# Antibody mutations at the interface with an Xre family regulator

The target is an Xre family transcriptional regulator from *Monoglobus pectinilyticus*.

Target sequence: MINKNNQQIIKTVLSEILLSKRKEYKLTQEAMAHKCHITCRSYVNLENAVSIPSTPTFINILIICDIDPGEFIKKLKNAGDYT

Starting antibody Fv, with heavy and light chains each numbered sequentially: VH: QVQLPESGPRLVKPSETLSLTCSVSGESINSGFVTWTWIRQHPGKGLEWIGNISYVLLSDYSPSLKTRLTISIDTSKNQFYLRLNSATAADTAVYYCARAARKYVYDEVPSYVFQVWGQGTTVTVSS VL: DIVMTQSPLSLPVTPGEPASISCRSSQSLLLSEDFNALDWYLQKPGQSPQLLIYLDSYRASGVPDRFSGSGSGTYFTLKISRVEAEDVGVYYCMQDFSVTDTFGQGTKVEIK

Computed backbone of the complex, before any changes:
């Protein structure tokens, strides 16, 4: 069950990973949005921890950006332990 | 009023490990949207970024140092660390720890900036 | 890695006069339409570096308005409208566009 604190942790962890990936790829926010097949506004909201993606969008991001789901879950658990 | 004192040996012998500690005061080391960074400055030279680590344990290392470098966090001590194996004279420098925080313009563009720096500690690698 | 090239490397100044430092990047630092991942730092003699300007043109808290930044894409300028004695030190540009942060060589500003 995702409560308000867990939703904020998800937003924060995904935001950090996306920013790191965009820097790795050396892309603008617009180019990263195109890579992920979402609007630039939607990408900016994800990178700034404003929103949580829909499940289809999240799965696409994991695949396109080569994000290991197991590592994502580990980061969520570690962030919860730190808070 | 975050403070980042560096500590560790001032003299390191060649081939040994250069180990430094940054103690974080005034803030929890697991704060969000912050990276904990090592930067060094060789004698008479400019600044060189070494690497960083975030509270979610994302880390990036300078490619030139990556094979010898480990950056780690101990949240119970509120400290982060630099280990640089196989030290040489080329590693002689002032070492800074720094707190990089996100800055935004109009809630749109995050960039990390080094807002807070430690005082720096001089490490000499010499026989 | 993104190479940052500063000019001049040494800049003698007279107090009260303007000063200008340029920084060129080996590739575009444009993050979005209007924002560049370019920061400026000042290291005063015997001190740790301090942030002056972030995202090309935004002054950090407490930085006097005589400091201004501007630029586009690959070419950036830091201006001091009226240099004061306390402004001496080494100025560095830095990019935060890629995972590897890189600094320019530094520009030493000193009183003539």
């Amino acid at each position: 069950m995702i409560n308000k604190n867990n939703q904020q942790i998800i937003k924060t962890v995904l935001s950090e990973i996306l920013l790191s990936k965009r820097k790795e790829y050396k892309l603008t926010q617009e180019a990263m949005a195109h890579k992920c097949h979402i609007t630039c506004r939607s990408y900016v909201n994800l990178e700034n921890a404003v929103s949580i993606p829909s499940t289809p969008t999240f799965i696409n991001i994991l695949i396109i950006c080569d994000i290991d789901p197991g590592e994502f879950i580990k980061k969520l658990k570690n962030a919860g332990d730190y808070t | 009023q975050v403070q980042l004192p560096e500590s560790g040996p001032r003299l390191v012998k060649p081939s040994e490990t250069l180990s430094l500690t940054c103690s974080v005061s005034g803030e929890s080391i697991n704060s969000g949207f912050v990276t904990w960074t090592w930067i060094r400055q060789h004698p008479g030279k400019g600044l060189e970024w070494i690497g960083n680590i975030s509270y979610v344990l994302l880390s990036d290392y300078s490619p030139s140092l990556k094979t010898r470098l480990t950056i780690s966090i101990d949240t119970s001590k509120n400290q982060f660390y630099l280990r640089l194996n196989s030290a040489t004279a080329a590693d002689t420098a002032v070492y800074y720890c720094a707190r990089a925080a996100r800055k935004y313009v109009y809630d749109e563009v995050p960039s990390y900036v080094f807002q807070v720096w430690g005082q720096g500690t001089t490490v000499t690698v010499s026989s | 890695d993104i190479v940052m090239t500063q000019s001049p490397l040494s800049l003698p100044v007279t107090p009260g006069e303007p000063a200008s430092i340029s920084c060129r990047s080996s590739q575009s630092l444009l993050l979005s339409e209007d924002f560049n991942a370019l920061d400026w730092y000042l290291q005063k003699p015997g001190q740790s570096p301090q942030l002056l300007i972030y995202l090309d043109s935004y002054r950090a808290s407490g930085v006097p308005d005589r400091f201004s930044g501007s630029g586009s894409g690959t070419y950036f300028t830091l201006k001091i409208s009226r240099v004061e004695a306390e402004d001496v030190g080494v100025y560095y540009c830095m990019q935060d566009f890629s995972v590897t942060d890189t600094f320019g060589q530094g520009t030493k500003v000193e009183i003539k």

All structures and binding outcomes described here are computed predictions, not measurements.

## Heavy Tyr55Met, heavy Asp107Ser and light Glu33Phe

Combining heavy Tyr55Met and Asp107Ser with light Glu33Phe gives a candidate expected to bind more weakly than the starting template, which is retained. In CDR-H2, the tyrosine ring rests against target Ala79 and Tyr82, whereas methionine keeps only Ala79. Heavy Ser107 preserves a backbone hydrogen bond to target Asn48, and light Phe33 only grazes the target. Nearby, light Leu31 loses its backbone pairing with target Gln29. Either loss could outweigh the new packing by heavy Val56 and Leu57.

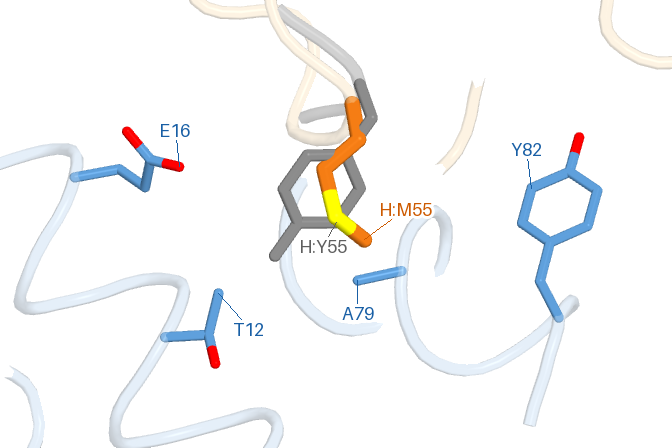
Heavy Tyr55Met, with the old side chain in gray, the new one in orange, and target Thr12, Glu16, Ala79 and Tyr82 in blue. The close-ups each come from a single predicted structure, whose polar contacts are dashed; some don't hold up in repeat predictions, and the text doesn't count them.

## Heavy Gly32Ser, Asp60His and Ser111Asp

With heavy Gly32Ser, Asp60His and Ser111Asp, the antibody is expected to be a stronger binder, and this candidate becomes the template. The clearest local change is in CDR-H2, where Asp60 only brushes target Ser20 but histidine, able to donate or accept a hydrogen bond, forms one with it. Heavy Ser32 lies at the edge of the interface, and Asp111 has no stable contact. Elsewhere, heavy Glu108 gains a salt bridge to target Arg41, while heavy Phe33 releases target Glu16. The histidine is a plausible contributor, but its effect is not isolated.

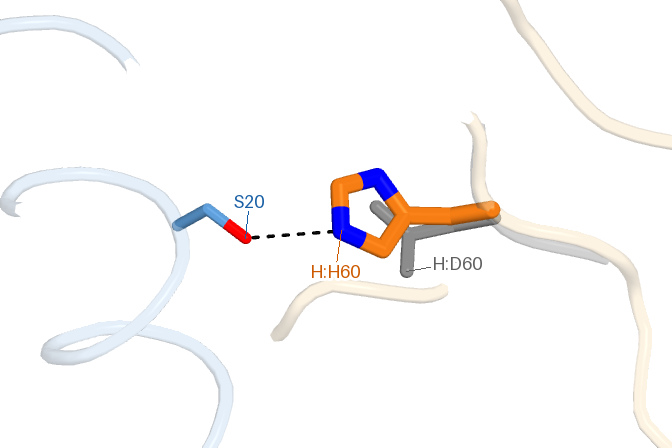
Heavy Asp60His beside target Ser20.

## Heavy Leu58Tyr, heavy Arg102Lys and light Ser32Ala

A candidate carrying heavy Leu58Tyr, heavy Arg102Lys and light Ser32Ala is expected to be a much weaker binder and is set aside. In the template, Arg102 of CDR-H3 engages target Ser15, Glu16 and the backbone of Glu47, while the other two residues make marginal contacts. Lysine keeps the charge but lacks arginine's broad array of hydrogen bond donors. That may matter, though the candidate has no reliably predicted binding arrangement from which to judge any of the mutations.

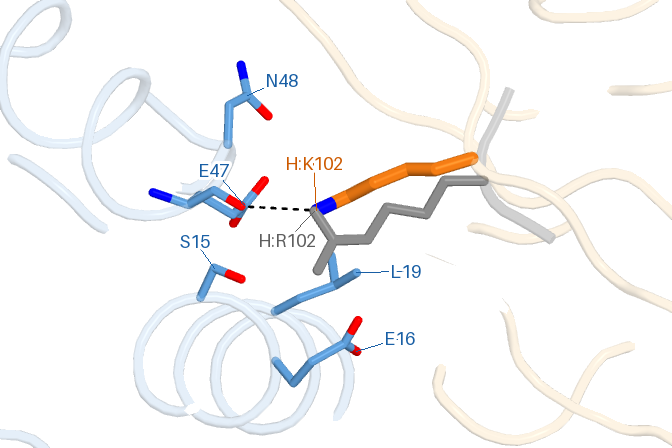
Heavy Arg102Lys with target Ser15, Glu16, Leu19, Glu47 and Asn48.

## Light Ser98Arg

Light Ser98Arg is expected to weaken binding greatly, so the template stands. This CDR-L3 serine sits against target Lys26. Arginine adds a hydrogen bond to the backbone of target Lys23 but brings a positive charge close to Lys26, and light Phe97 and Val99 lose contact with target Leu27 and Glu24, respectively. Repulsion and added bulk probably unsettle the loop.

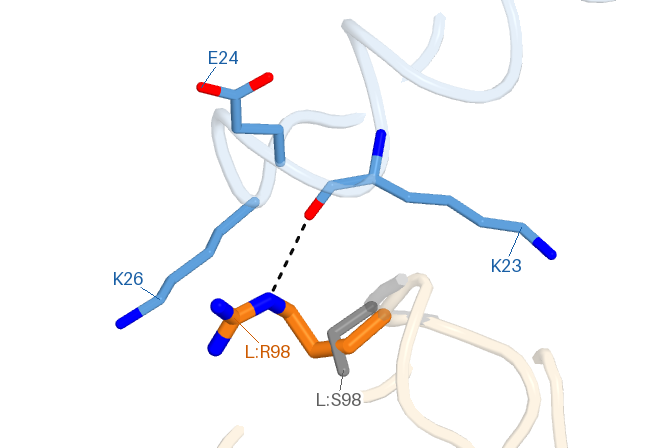
Light Ser98Arg with target Lys23, Glu24 and Lys26.

## Heavy Pro110Lys

Heavy Pro110Lys leaves expected binding about the same and is not adopted. The CDR-H3 proline packs against target Leu19 and Glu47, whereas lysine finds no lasting partner. Heavy Tyr104 and Glu108 also lose contacts with target Asn48. These losses do not explain the neutral outcome, which suggests that this part of the loop has some latitude.

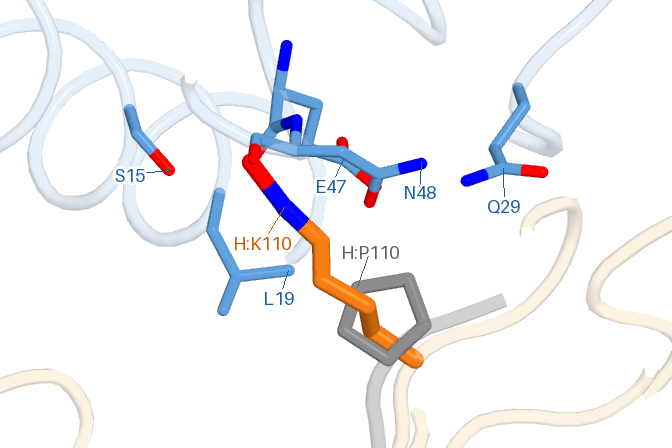
Heavy Pro110Lys with target Ser15, Leu19, Gln29, Glu47 and Asn48.

## Heavy Leu57Val

The heavy Leu57Val candidate is expected to bind about as well as the template, which stays in place. Leucine in CDR-H2 leans on target Asn78. The shorter valine gives up that contact and makes a backbone hydrogen bond to target Lys75, apparently an even exchange.

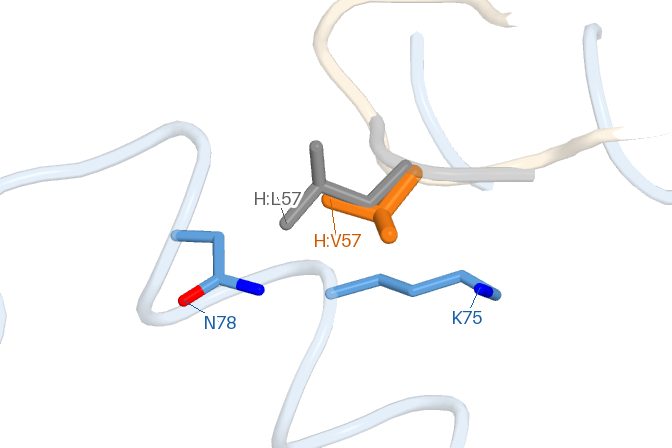
Heavy Leu57Val near target Lys75 and Asn78.

## Heavy Tyr104Phe

After heavy Tyr104Phe, no appreciable change in binding is expected, and tyrosine is kept. Both rings pack against target Asn48 from CDR-H3, so the hydroxyl that distinguishes them seems to contribute little.

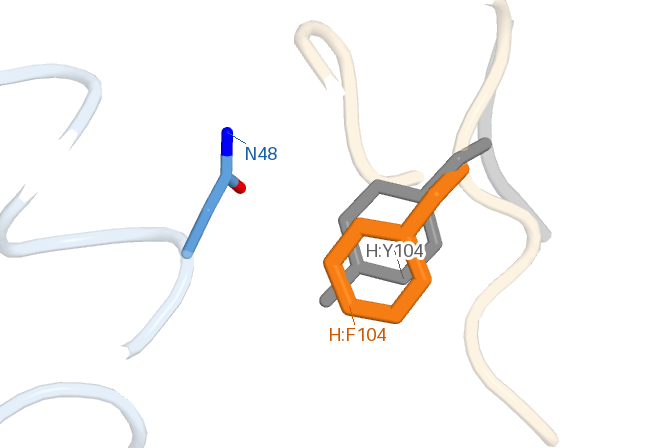
Heavy Tyr104Phe beside target Asn48.

## Light Phe97Gln

Light Phe97Gln yields what is expected to be a weaker binder and is dropped. The CDR-L3 phenylalanine lies against target Lys26 and Leu27, where a ring can cover nonpolar surface, including the hydrocarbon stem of lysine. Polar glutamine only skims these residues, and light Ser98 also loses its packing on Lys26. New contacts from light Ile2, Gln27 and Leu30 apparently fail to compensate.

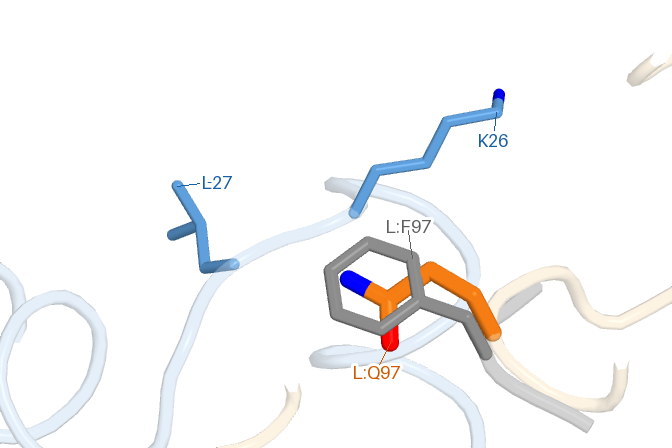
Light Phe97Gln with target Lys26 and Leu27.

## Heavy Val56Ile

Heavy Val56Ile is expected to produce a stronger binder and is carried into the template. Valine in CDR-H2 contacts target Val13 and Glu16. Isoleucine, one carbon larger, keeps Val13 and reaches Lys75 and Ala79, spanning two helical segments of the target. Better filling of this space is the likely benefit. Heavy Phe33 also recovers its packing and backbone hydrogen bond with target Glu16, although it leaves target Ala49 and heavy Arg102 loses its salt bridge.

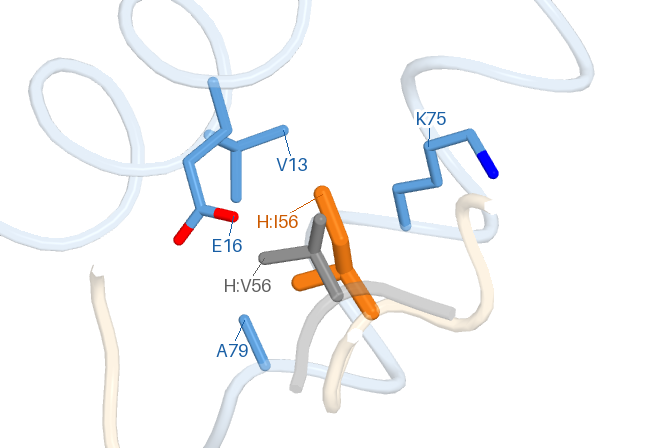
Heavy Val56Ile among target Val13, Glu16, Lys75 and Ala79.

## Heavy Asp107Glu, heavy Tyr112Arg and light Phe97Glu

Together, heavy Asp107Glu, heavy Tyr112Arg and light Phe97Glu are expected to weaken binding, and none is kept. In CDR-H3, Glu107 lacks the aspartate's backbone hydrogen bond to target Asn48, and Arg112 trades packing on target Leu19 for a salt bridge to target Glu16. Light Glu97 makes only glancing contact with target Lys23, Lys26 and Leu27, forming no salt bridge despite its complementary charge. This echoes the glutamine at light 97, though all three mutations may contribute.

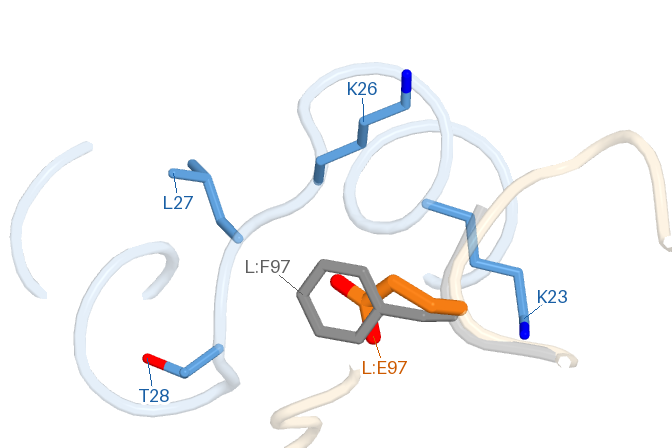
Light Phe97Glu with target Lys23, Lys26, Leu27 and Thr28.

## Heavy Phe33Thr

With heavy Phe33Thr, a weaker binder is expected, and the template is unchanged. The CDR-H1 ring packs against target Thr12 and Glu16. Threonine preserves the backbone hydrogen bond to Glu16 but loses the packing, and a restored salt bridge from heavy Arg102 to Glu16 does not rescue it. A small, polar, branched side chain may fit this site poorly.

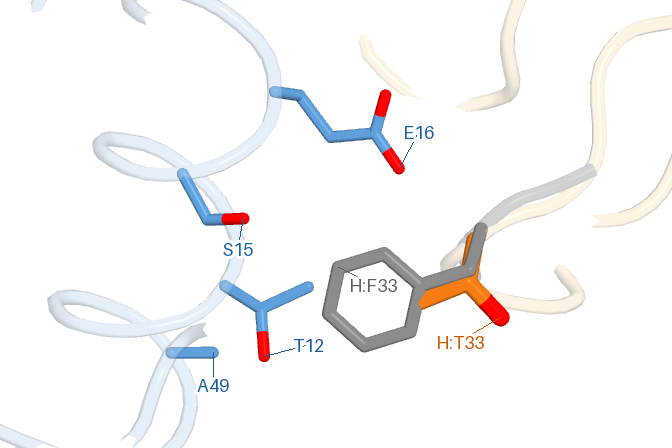
Heavy Phe33Thr with target Thr12, Ser15, Glu16 and Ala49.

## Heavy Tyr104Glu

Heavy Tyr104Glu is expected to bind on a par with the template and is not taken forward. Glutamate retains only a faint contact with target Asn48, and heavy Asp107 loses its backbone hydrogen bond there. Several heavy-chain contacts rearrange around target Glu16, perhaps compensating. Along with the phenylalanine candidate, this suggests that heavy 104 needs neither the hydroxyl nor the ring.

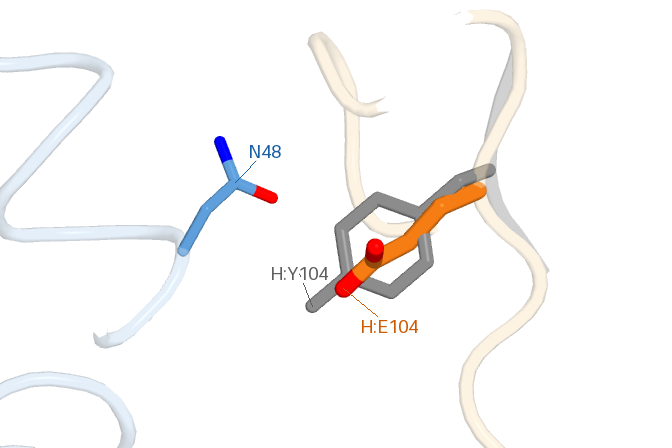
Heavy Tyr104Glu beside target Asn48.

## Light Leu30Arg

Expected binding is essentially unchanged by light Leu30Arg, so leucine remains. This CDR-L1 residue just reaches target Thr28. Arginine also approaches target Glu30 but forms no salt bridge, and an opposite charge that is merely nearby seems to offer little.

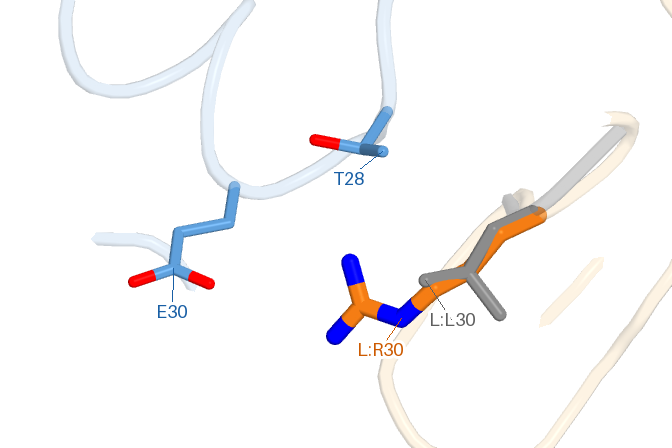
Light Leu30Arg near target Thr28 and Glu30.

## Heavy Ile56Gly, Leu58Asp and Tyr112Asn

The combination of heavy Ile56Gly, Leu58Asp and Tyr112Asn is expected to be a far weaker binder and is discarded. Glycine makes a backbone hydrogen bond to target Lys75 but has no side chain to pack against target Val13, Lys75 and Ala79. Aspartate loses the leucine's loose contacts around target Ile17, and asparagine scarcely reaches target Leu19. Removing so much nonpolar surface is the probable cause, although the shares cannot be separated.

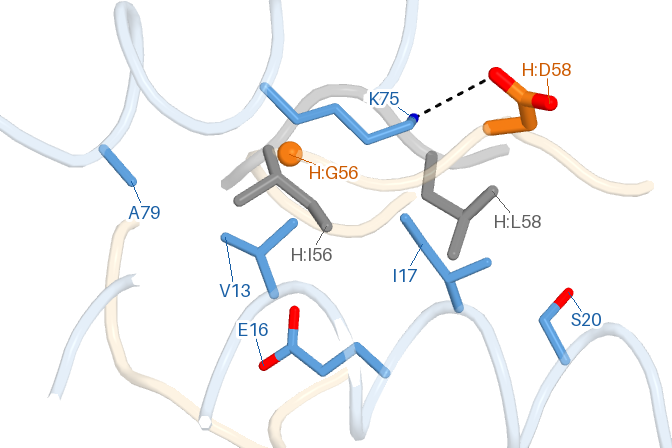
Heavy Ile56Gly and Leu58Asp with target Val13, Glu16, Ile17, Ser20, Lys75 and Ala79.

## Heavy Arg102His

For heavy Arg102His, the expectation is a weaker binder, and arginine is retained. Arginine hydrogen bonds to target Ser15 and the backbone of target Glu47, whereas the shorter, mostly uncharged histidine holds no steady contact. Heavy Phe33, Ile56 and Asp107 also lose contacts. This single mutation supports the inference that arginine's reach and donor groups help seat the heavy chain.

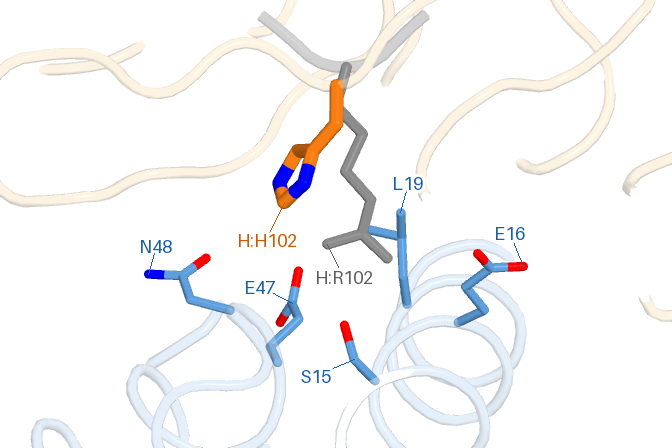
Heavy Arg102His with target Ser15, Glu16, Leu19, Glu47 and Asn48.

## Light Leu31Val

Light Leu31Val gives a candidate expected to be a stronger binder, and it becomes the template. Both residues pair their CDR-L1 backbone with that of target Gln29, but valine also packs against it. Branching close to the main chain may place nonpolar atoms where leucine cannot, while favoring an extended backbone suited to the pairing. The accompanying loss of packing between light Ser98 and target Lys26 appears tolerable.

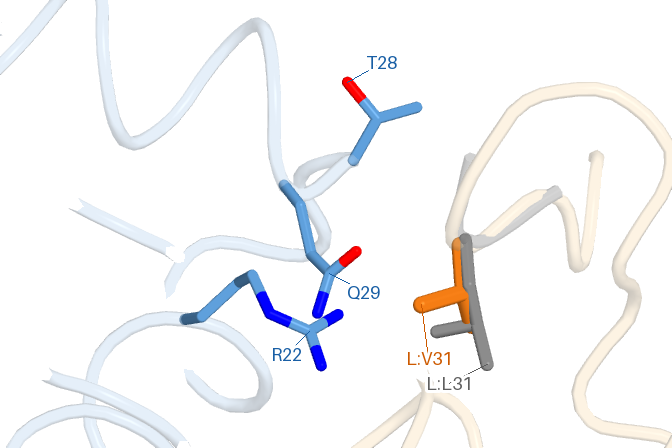
Light Leu31Val with target Arg22, Thr28 and Gln29.

## Heavy Phe33Met

The heavy Phe33Met candidate is expected to be a comparable binder, and phenylalanine stays. Like threonine, methionine keeps the backbone hydrogen bond to target Glu16 without reproducing the ring's packing, here on target Thr12, Glu16 and Ala49. The contacts therefore do not explain why the two replacements differ. Methionine's larger, flexible, nonpolar side chain may simply suit the space better.

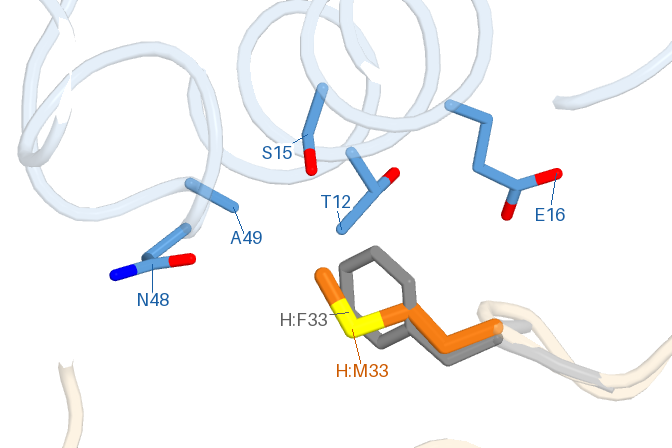
Heavy Phe33Met with target Thr12, Ser15, Glu16, Asn48 and Ala49.

## Heavy Val34Ile, heavy Val109Leu and light Ser98Ala

Heavy Val34Ile and Val109Leu, joined by light Ser98Ala, are expected to make little difference to binding and are not adopted. Heavy 34 stays clear of the target, and heavy 109 loses its slight contact with target Gln29 and Asn48. Light Ala98 packs on target Lys26, while heavy Glu108 loses backbone hydrogen bonds to target Gln29 and Asn48. Gains and losses may cancel, but a small, neutral residue appears acceptable at light 98.

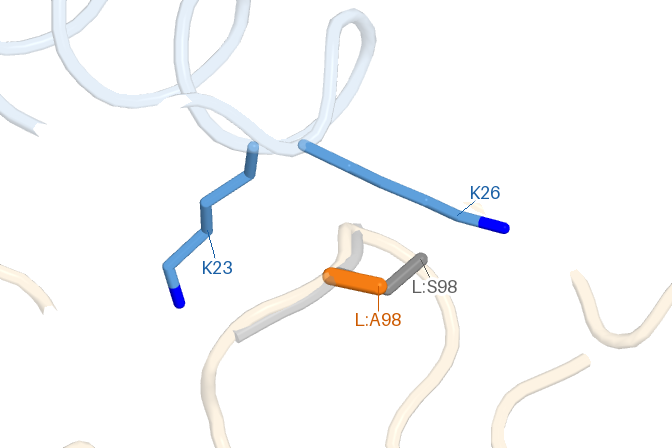
Light Ser98Ala with target Lys23 and Lys26.

## The resulting design and the target's preferences

The best design carries heavy Gly32Ser, Val56Ile, Asp60His and Ser111Asp, together with light Leu31Val. It is expected to be a much stronger binder than the starting antibody, and its interface is predicted with confidence.

Final sequence: VH: QVQLPESGPRLVKPSETLSLTCSVSGESINSSFVTWTWIRQHPGKGLEWIGNISYILLSHYSPSLKTRLTISIDTSKNQFYLRLNSATAADTAVYYCARAARKYVYDEVPDYVFQVWGQGTTVTVSS VL: DIVMTQSPLSLPVTPGEPASISCRSSQSLLVSEDFNALDWYLQKPGQSPQLLIYLDSYRASGVPDRFSGSGSGTYFTLKISRVEAEDVGVYYCMQDFSVTDTFGQGTKVEIK

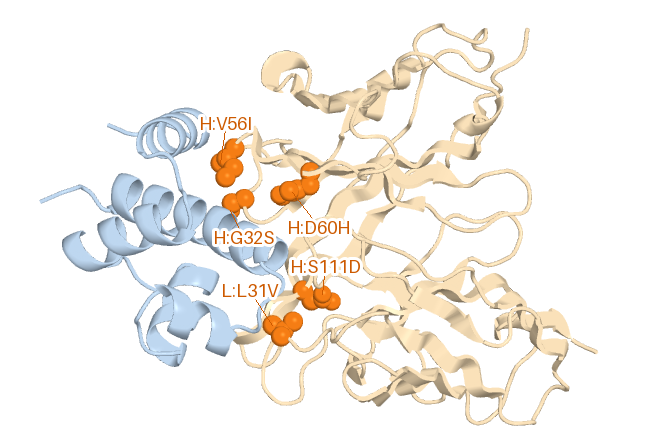
The final complex, with the target in pale blue, the antibody in pale orange, and side chains that differ from the start as orange spheres.

On the heavy chain, the predictions favor isoleucine at 56, packed among target Val13, Lys75 and Ala79, and arginine at 102, hydrogen bonding to target Ser15 and Glu47. Position 33 suits a large nonpolar residue, either phenylalanine or methionine. His60 at target Ser20 and Tyr112 at target Leu19 have support only from combined mutations, while heavy 57, 104 and 110 tolerate the replacements tried.

On the light chain, the predictions favor valine at 31 against target Gln29, phenylalanine at 97 over target Lys26 and Leu27, and a small, neutral residue at 98. Light Asp96 forms a salt bridge with target Lys23, though its importance is untested. The changes to avoid are a bulky positive residue beside target Lys26, a shorter replacement for heavy Arg102, and polar substitutes for the nonpolar side chains at heavy 33 and light 97.